# Mutating an antibody Fv against Seizure 6-like protein 2

The target is the CUB domain of mouse Seizure 6-like protein 2.

Target sequence: CGGELSEPAGVVLSPDWPQSYSPGQDCVWGLHVQEEKRILLQVEILNVREGDMLTLFDGDGPSARVLAQLRGPQPRRRLLSSGPDLTLQFQAPPGPPNPGLGQGFVLHFKEV

Starting Fv, numbered sequentially along each chain: VH: QVQLQESGPGLVKPSETLSLTCTVSGFSVSSYNWHWVRQAPGKGLEWLGVIEKGGGTEYNTPFTSRLTISVDTSKNQFSLKLSSVTAADTAVYYCARFGQFRGGHWGQGTLVTVSS VL: EIVLTQSPDFQSVTPKEKVTITCRASQSIGRFLHWYQQKPDQSPKLLIKHASTLESGIPSRFSGSGSGTDFTLTINSLEAEDAATYYCQQLESRQQTFGQGTKLEIK

Predicted starting complex, target first:
Amino acid sequence: CGGELSEPAGVVLSPDWPQSYSPGQDCVWGLHVQEEKRILLQVEILNVREGDMLTLFDGDGPSARVLAQLRGPQPRRRLLSSGPDLTLQFQAPPGPPNPGLGQGFVLHFKEV
Amino acid sequence: QVQLQESGPGLVKPSETLSLTCTVSGFSVSSYNWHWVRQAPGKGLEWLGVIEKGGGTEYNTPFTSRLTISVDTSKNQFSLKLSSVTAADTAVYYCARFGQFRGGHWGQGTLVTVSS
Amino acid sequence: EIVLTQSPDFQSVTPKEKVTITCRASQSIGRFLHWYQQKPDQSPKLLIKHASTLESGIPSRFSGSGSGTDFTLTINSLEAEDAATYYCQQLESRQQTFGQGTKLEIK
Repeated sequence: CGGELSEPAGVVLSPDWPQSYSPGQDCVWGLHVQEEKRILLQVEILNVREGDMLTLFDGDGPSARVLAQLRGPQPRRRLLSSGPDLTLQFQAPPGPPNPGLGQGFVLHFKEV
Repeated sequence: QVQLQESGPGLVKPSETLSLTCTVSGFSVSSYNWHWVRQAPGKGLEWLGVIEKGGGTEYNTPFTSRLTISVDTSKNQFSLKLSSVTAADTAVYYCARFGQFRGGHWGQGTLVTVSS
Repeated sequence: EIVLTQSPDFQSVTPKEKVTITCRASQSIGRFLHWYQQKPDQSPKLLIKHASTLESGIPSRFSGSGSGTDFTLTINSLEAEDAATYYCQQLESRQQTFGQGTKLEIK
């Protein structure tokens, strides 16, 4: 899971989508658009198990400012980067899954 | 494309301040995080510090009392000042931009010799 | 501070052989690690980013693997031009660190 996405628009899916994701996840995506553009991230579906988390970093790497930490069910929402890079990190601890269905997430992004 | 070029005096006397400038081309200096790294002759790479988008700085612990990194947006440059230098500060100094996925962009490096 | 320890410090190698260089982090850094090649009088050149992603323009004989604390750079079928010093870099924290370097020489 994870990887670099350098297209002007795309989709990020949780592991095994549309099936529930397994525990023991540490997935990192790098989203990169043209240097003078920004990234509009649309949360279409996000429903992760208790204790699991999707962190959005406003930049190219985990040392960038945290834009959001998304837990549990989330409504559809939009988030805007300050520059051409976003880093997404999905973490689910190993071992028996925490309570919840672990549906996962569907995120759309595009440069603006 | 981002290009980085270090400039400054190649010789500095002990106890004085080493001052270097990195000129950034192809991208605004105010839009990214910028790093300084040095390499003493025959030695490894040593990270010195970063100036972040928005102006915050972080320095490698041994250098916190002597190091200042700053930015000049009007000239599209960022700079390093290292005070109270000794012969141990003789090194090639690099400016750089680091990205987890965009990778690392480095200047050519400039040798600074500390000698009386 | 996250310390990166490379092994070996130095290796004399024969062309066309497989070479393995390791980097061990003092605490977990996920996959937030780069590998660089540096030749004399040159700036470091990025080879591998994010532990295993080959940088554009780098020959496919280079590969990286690992996560957490143990990472490996592999050169399959070494070429003479690969004689250089290799460094790992962690980018997990704001305070960046580099391994001490591994020098490869051709026999």

All structures and binding effects described here are computed predictions, not measurements.

## Light F32→L/K49→D

In the starting design, the first parent, light F32 rests against target V28 and P62, and framework residue light K49 forms a salt bridge with target E4. Does light F32→L/K49→D reduce affinity?

Prediction: Yes, affinity seems to decrease. Neither new residue holds a contact, and the binder shifts. Leucine may reach less far than the ring, and aspartate may repel target E4.

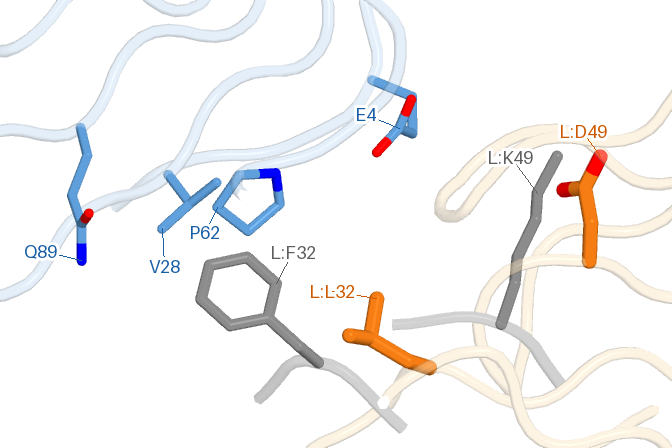
Light F32→L/K49→D near target E4, V28 and P62, with old side chains gray, new ones orange and target residues blue. The close-ups each come from a single predicted structure, whose polar contacts are dashed; a bond that most other predictions lack is treated as absent in the text.

## Heavy K53→L/R102→N and light F32→M

Heavy K53 hydrogen-bonds to target S82, heavy R102 in CDR-H3 forms salt bridges with target E35 and D85, and light F32 covers target V28 and P62. What does replacing all three do to the complex's strength?

Prediction: It weakens it greatly, leaving no reliable binding arrangement. Losing arginine's charge is a plausible cause, though not isolated here.

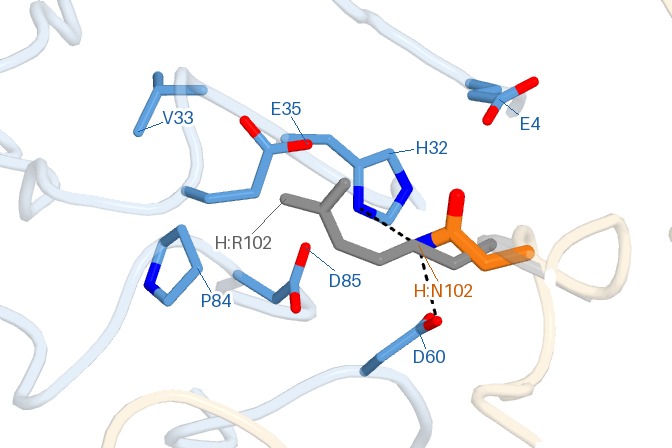
Heavy R102→N near target H32, E35, D60 and D85.

## Light E55→V/L91→I/R94→S

Light E55 in CDR-L2 has no lasting contact, while light L91 and R94 in CDR-L3 graze target P62 and S63, respectively. What happens to affinity with these mutations?

Prediction: Affinity falls. None of the replacements engages the target, and light F32 and H50 lose target V28, although the heavy chain gains contacts. The harm may be indirect, through the light chain's seating.

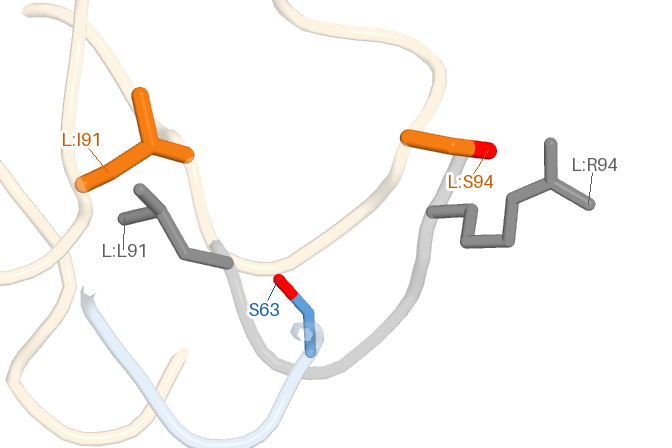
Light L91→I/R94→S near target S63.

## Heavy S28→R

Heavy S28 in CDR-H1 makes no consistent contact. Should we expect arginine here to leave binding intact, or change it?

Prediction: Leave it intact. Arginine lies against target E35 and hydrogen-bonds to it through the backbone, but forms no salt bridge, which may explain why the charge adds little.

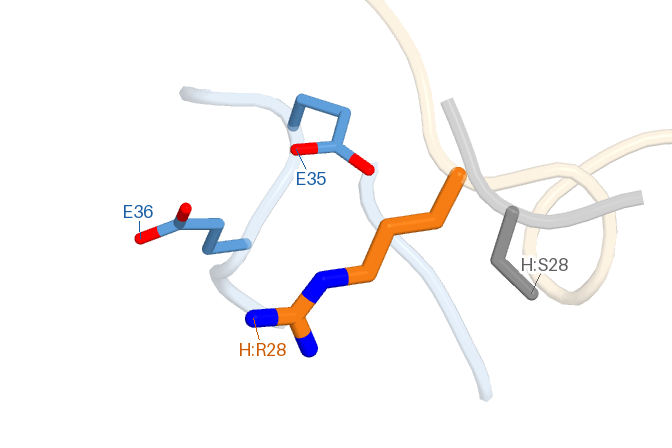
Heavy S28→R near target E35 and E36.

## Light R94→S

Light R94 only brushes target S63. Could light R94→S alone weaken the interaction?

Prediction: Unlikely; it should stay similar. Serine keeps the faint contact, so the earlier triple mutation's loss probably involves light E55→V or L91→I. The starting design remains the parent.

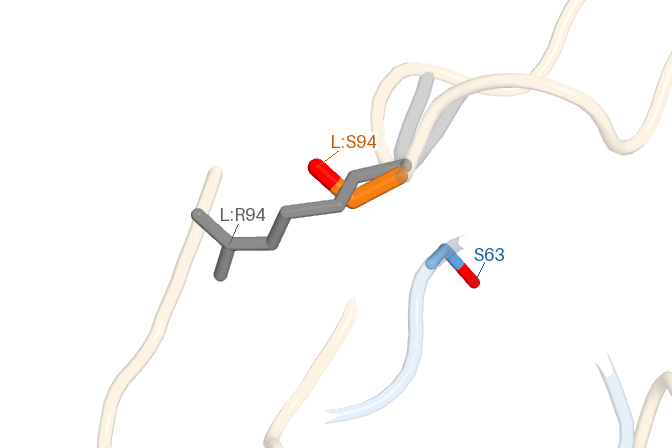
Light R94→S beside target S63.

## Heavy Q100→L and light F32→N

Heavy Q100 in CDR-H3 uses its backbone to hydrogen-bond with target D60, and light F32 meets target V28 and P62. Does this pair of mutations reduce affinity?

Prediction: No, affinity seems to increase, and this variant becomes the parent. Leucine retains the backbone bonds and adds packing against target D60 and G61, while asparagine keeps only target P62. The added packing may outweigh that loss, but neither mutation is tested alone.

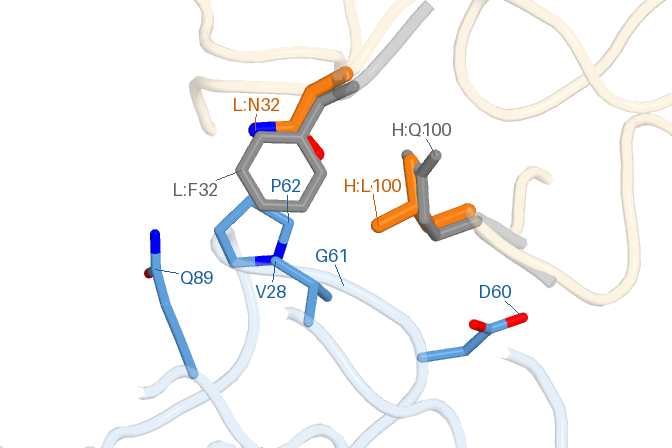
Heavy Q100→L and light F32→N near target V28, D60, G61 and P62.

## Light G30→N

Light G30 in CDR-L1 has no stable contact in this parent. What does asparagine here do to the strength of the complex?

Prediction: It weakens it. Asparagine merely skims target D26 and Q89, while light K49 loses its salt bridge to target E4 and light H50 leaves target V28. Those losses probably outweigh such faint gains.

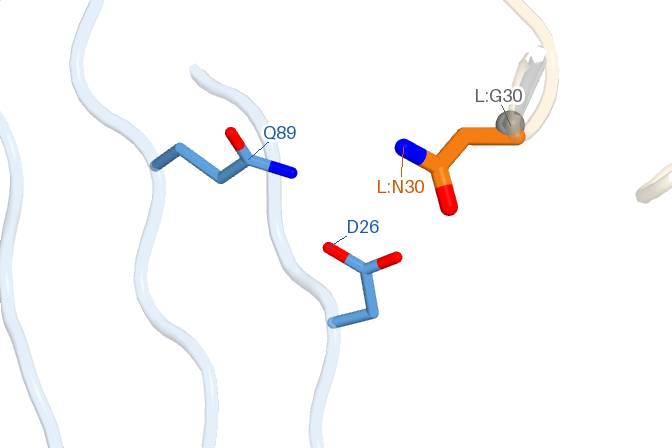
Light G30→N near target D26 and Q89.

## Heavy Y32→H/L100→H/R102→H

Heavy Y32 in CDR-H1 contacts target E35 and P84, heavy L100 lies along target D60 and G61, and heavy R102 pairs with target E35 and D85. What happens to affinity when all become histidine?

Prediction: Affinity falls sharply, and the binder cannot be placed reliably. Mostly neutral histidine probably replaces arginine poorly beside acids, though all three mutations may contribute.

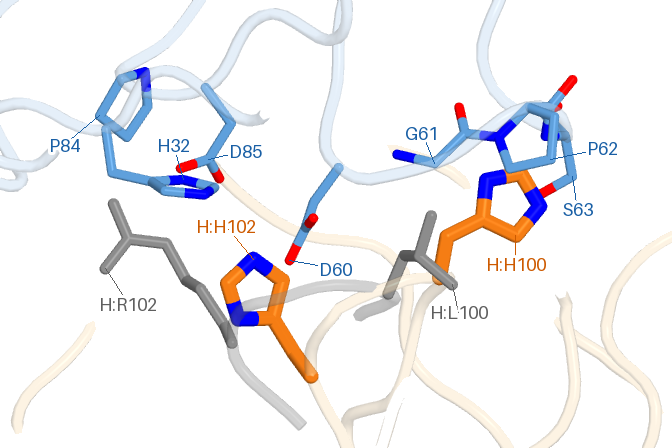
Heavy L100→H/R102→H, overlaid on the parent's pose, near target H32, D60, G61 and D85.

## Heavy K53→L

Heavy K53 in CDR-H2 hydrogen-bonds to target S82 and the backbone of target D58. Should we expect leucine to preserve binding, or change it?

Prediction: Preserve it. Leucine settles against target S82, and heavy S31 against target P84, so packing may offset the lost bonds. The parent keeps its lysine.

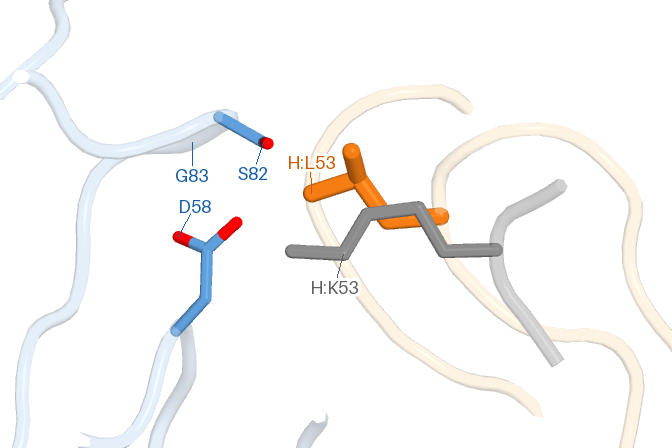
Heavy K53→L near target D58, S82 and G83.

## Heavy R102→L and light R94→S

Besides its two salt bridges, heavy R102 hydrogen-bonds to the backbone of target V33. Light R94 grazes target S63. Could these mutations weaken the interaction?

Prediction: Yes, they likely weaken it severely. Leucine contacts target H32 and D60 but loses both salt bridges and the bond to target V33. Since light R94→S alone is neutral in the starting design, the likely cause is removing heavy R102 from an acidic patch.

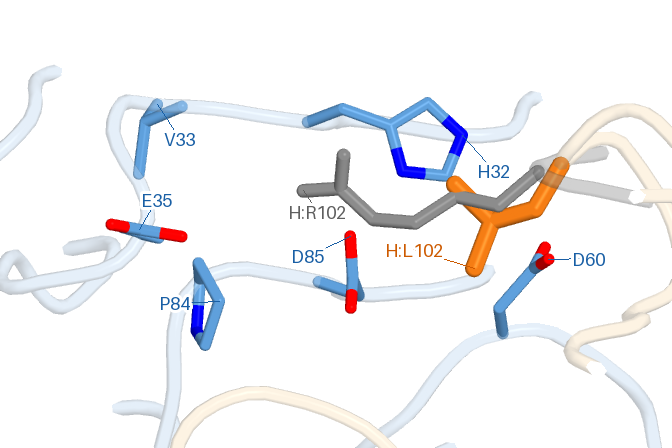
Heavy R102→L near target V33, E35, D60 and D85.

## Heavy E52→F and light N32→F/R94→S

Heavy E52 in CDR-H2 lacks a lasting contact, light N32 rests on target P62, and light R94 brushes target S63. Does this combination reduce affinity?

Prediction: No, affinity seems to increase, and all three mutations carry forward. Restored light F32 regains target V28, heavy F52 holds no contact, and light S94 still brushes target S63. The recovered hydrophobic packing may help, but the effects cannot be separated.

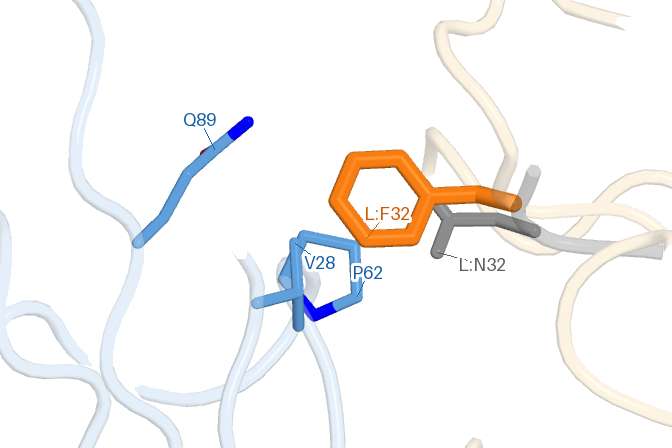
Light N32→F near target V28, P62 and Q89.

## Light S93→T

Light S93 in CDR-L3 only just reaches target S63. What does threonine here do to the complex's strength?

Prediction: Nothing notable, and the parent stays. Heavy R102 loses its packing against target D60, but threonine remains at the interface's edge, where an extra methyl group probably matters little.

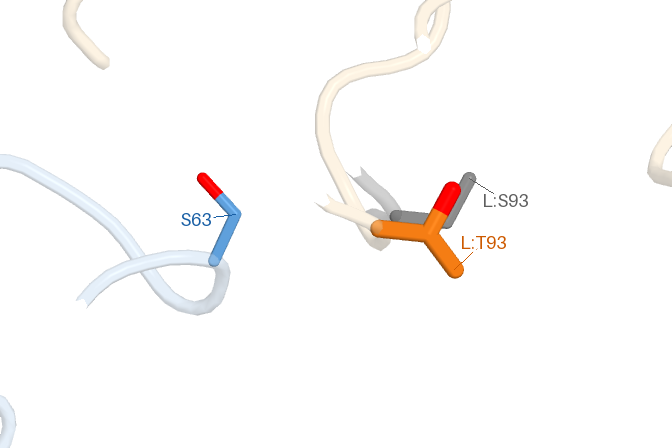
Light S93→T beside target S63.

## Heavy F27→T/L100→K/F101→D

Heavy F27 in CDR-H1 touches target E35, and heavy L100 touches target D60 and G61. Heavy F101 in CDR-H3 nestles among target E4, V28, G30 and H32. What happens to affinity when all three turn polar?

Prediction: Affinity falls steeply, and no dependable arrangement emerges. Trading a well-packed ring for a negative charge near target E4 looks costly, although the other mutations may share responsibility.

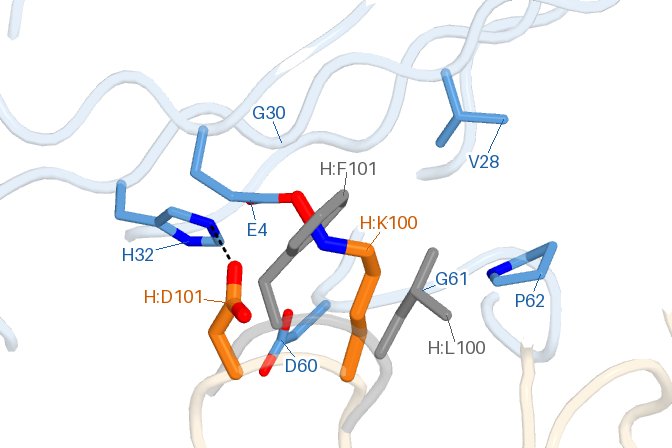
Heavy L100→K/F101→D near target E4, V28, H32 and D60.

## Light F32→P

Light F32 spans target V28 and P62. Should we expect proline to leave binding intact, or change it?

Prediction: Change it, for the worse. Proline reaches only target P62, and the salt bridge from light K49 to target E4 disappears. Its compact ring probably covers less surface and may alter the loop.

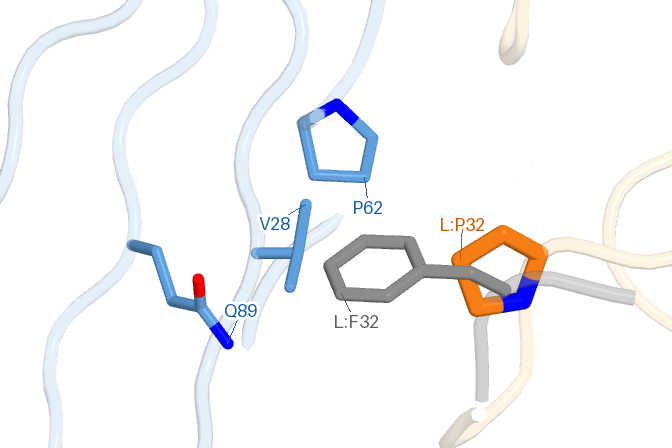
Light F32→P near target V28, P62 and Q89.

## Light G30→N in the current parent

Light G30 now grazes target D26, in a parent carrying heavy F52 and light F32 and S94. Could asparagine here weaken the interaction?

Prediction: Unlikely; it should strengthen it, and this variant becomes the parent. Asparagine hydrogen-bonds to target D26, and heavy F52 reaches target R65, though some other heavy-chain contacts lapse. The same mutation hurts the earlier parent, so its surroundings, perhaps nearby light F32, seem to decide whether the amide is usefully placed.

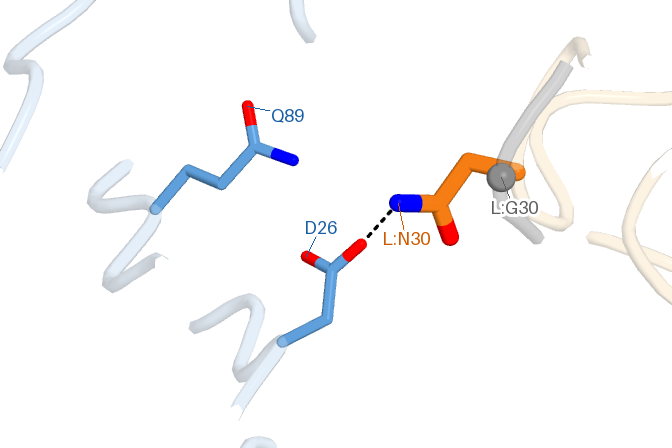
Light G30→N beside target D26 and Q89.

## Heavy E58→I

Heavy E58 in CDR-H2 makes no persistent target contact. Does isoleucine here reduce affinity?

Prediction: Yes, affinity seems to decrease. Isoleucine makes none either; heavy F52 loses target R65, while heavy R102 regains target H32 and V33. These mixed changes do not clearly explain the result.

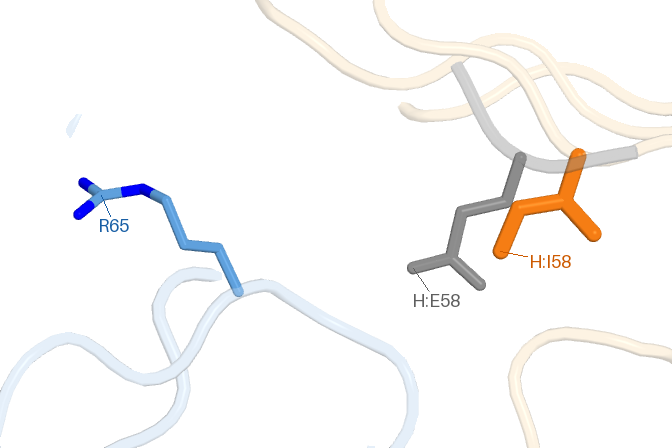
Heavy E58→I with target R65.

## Heavy Y32→W/F101→L and light L91→Y

Heavy Y32 hydrogen-bonds to target E35, heavy F101 fits against target E4, V28, W29, G30 and H32, and light L91 skims target P62 and S63. What do these mutations do to the complex's strength?

Prediction: They weaken it greatly. Leucine retains packing only with target H32, tryptophan moves to target D60 and D85, and tyrosine meets target P62. Losing the phenylalanine's broad contact is a likely contributor, though not isolated.

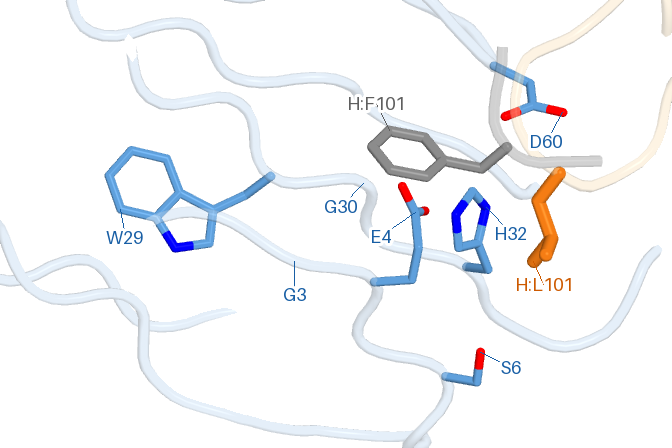
Heavy F101→L near target E4, W29, G30 and H32.

## Light S94→Y

Light S94 lightly touches target S63. What happens to affinity when tyrosine is introduced?

Prediction: Affinity holds steady, and the parent is retained. Even this large ring only grazes target P62 and S63, suggesting a tolerant, peripheral position.

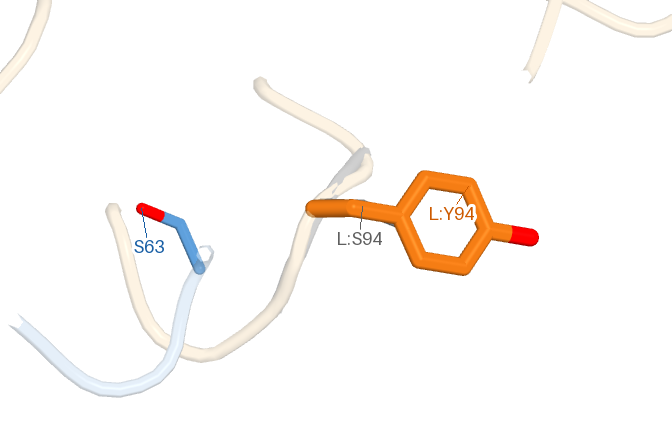
Light S94→Y beside target S63.

## What this target wants from a binder

The best design carries heavy E52→F/Q100→L and light G30→N/R94→S. It has a confidently modelled interface and is predicted to bind far better than the starting Fv.

Final sequence: VH: QVQLQESGPGLVKPSETLSLTCTVSGFSVSSYNWHWVRQAPGKGLEWLGVIFKGGGTEYNTPFTSRLTISVDTSKNQFSLKLSSVTAADTAVYYCARFGLFRGGHWGQGTLVTVSS VL: EIVLTQSPDFQSVTPKEKVTITCRASQSINRFLHWYQQKPDQSPKLLIKHASTLESGIPSRFSGSGSGTDFTLTINSLEAEDAATYYCQQLESSQQTFGQGTKLEIK

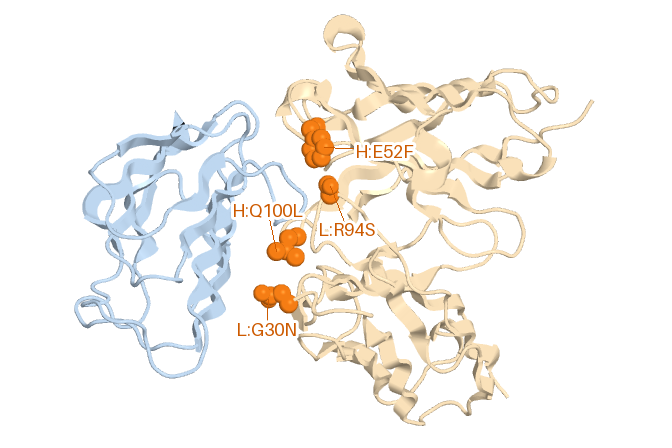
The final complex, with the target pale blue, the binder pale orange and side chains that differ from the start as orange spheres.

The predictions favor an interface centered on CDR-H3, whose backbone hydrogen-bonds to target D60. They prefer leucine at heavy 100 against target G61, an aromatic ring at heavy 101 across target V28, G30 and H32, and arginine at heavy 102 beside the acidic patch around target D85. Evidence for all three comes from combined mutations.

On the light chain, they favor phenylalanine at 32 to span target V28 and P62, and asparagine at 30 where it can hydrogen-bond to target D26. Heavy 28 and 53 and light 93 and 94 tolerate the substitutions tried.

The predictions argue against removing the charge of heavy R102, giving up the ring of heavy F101, or placing an acid near target E4. Even residues without direct contacts, such as heavy E58, can carry a predicted cost when changed.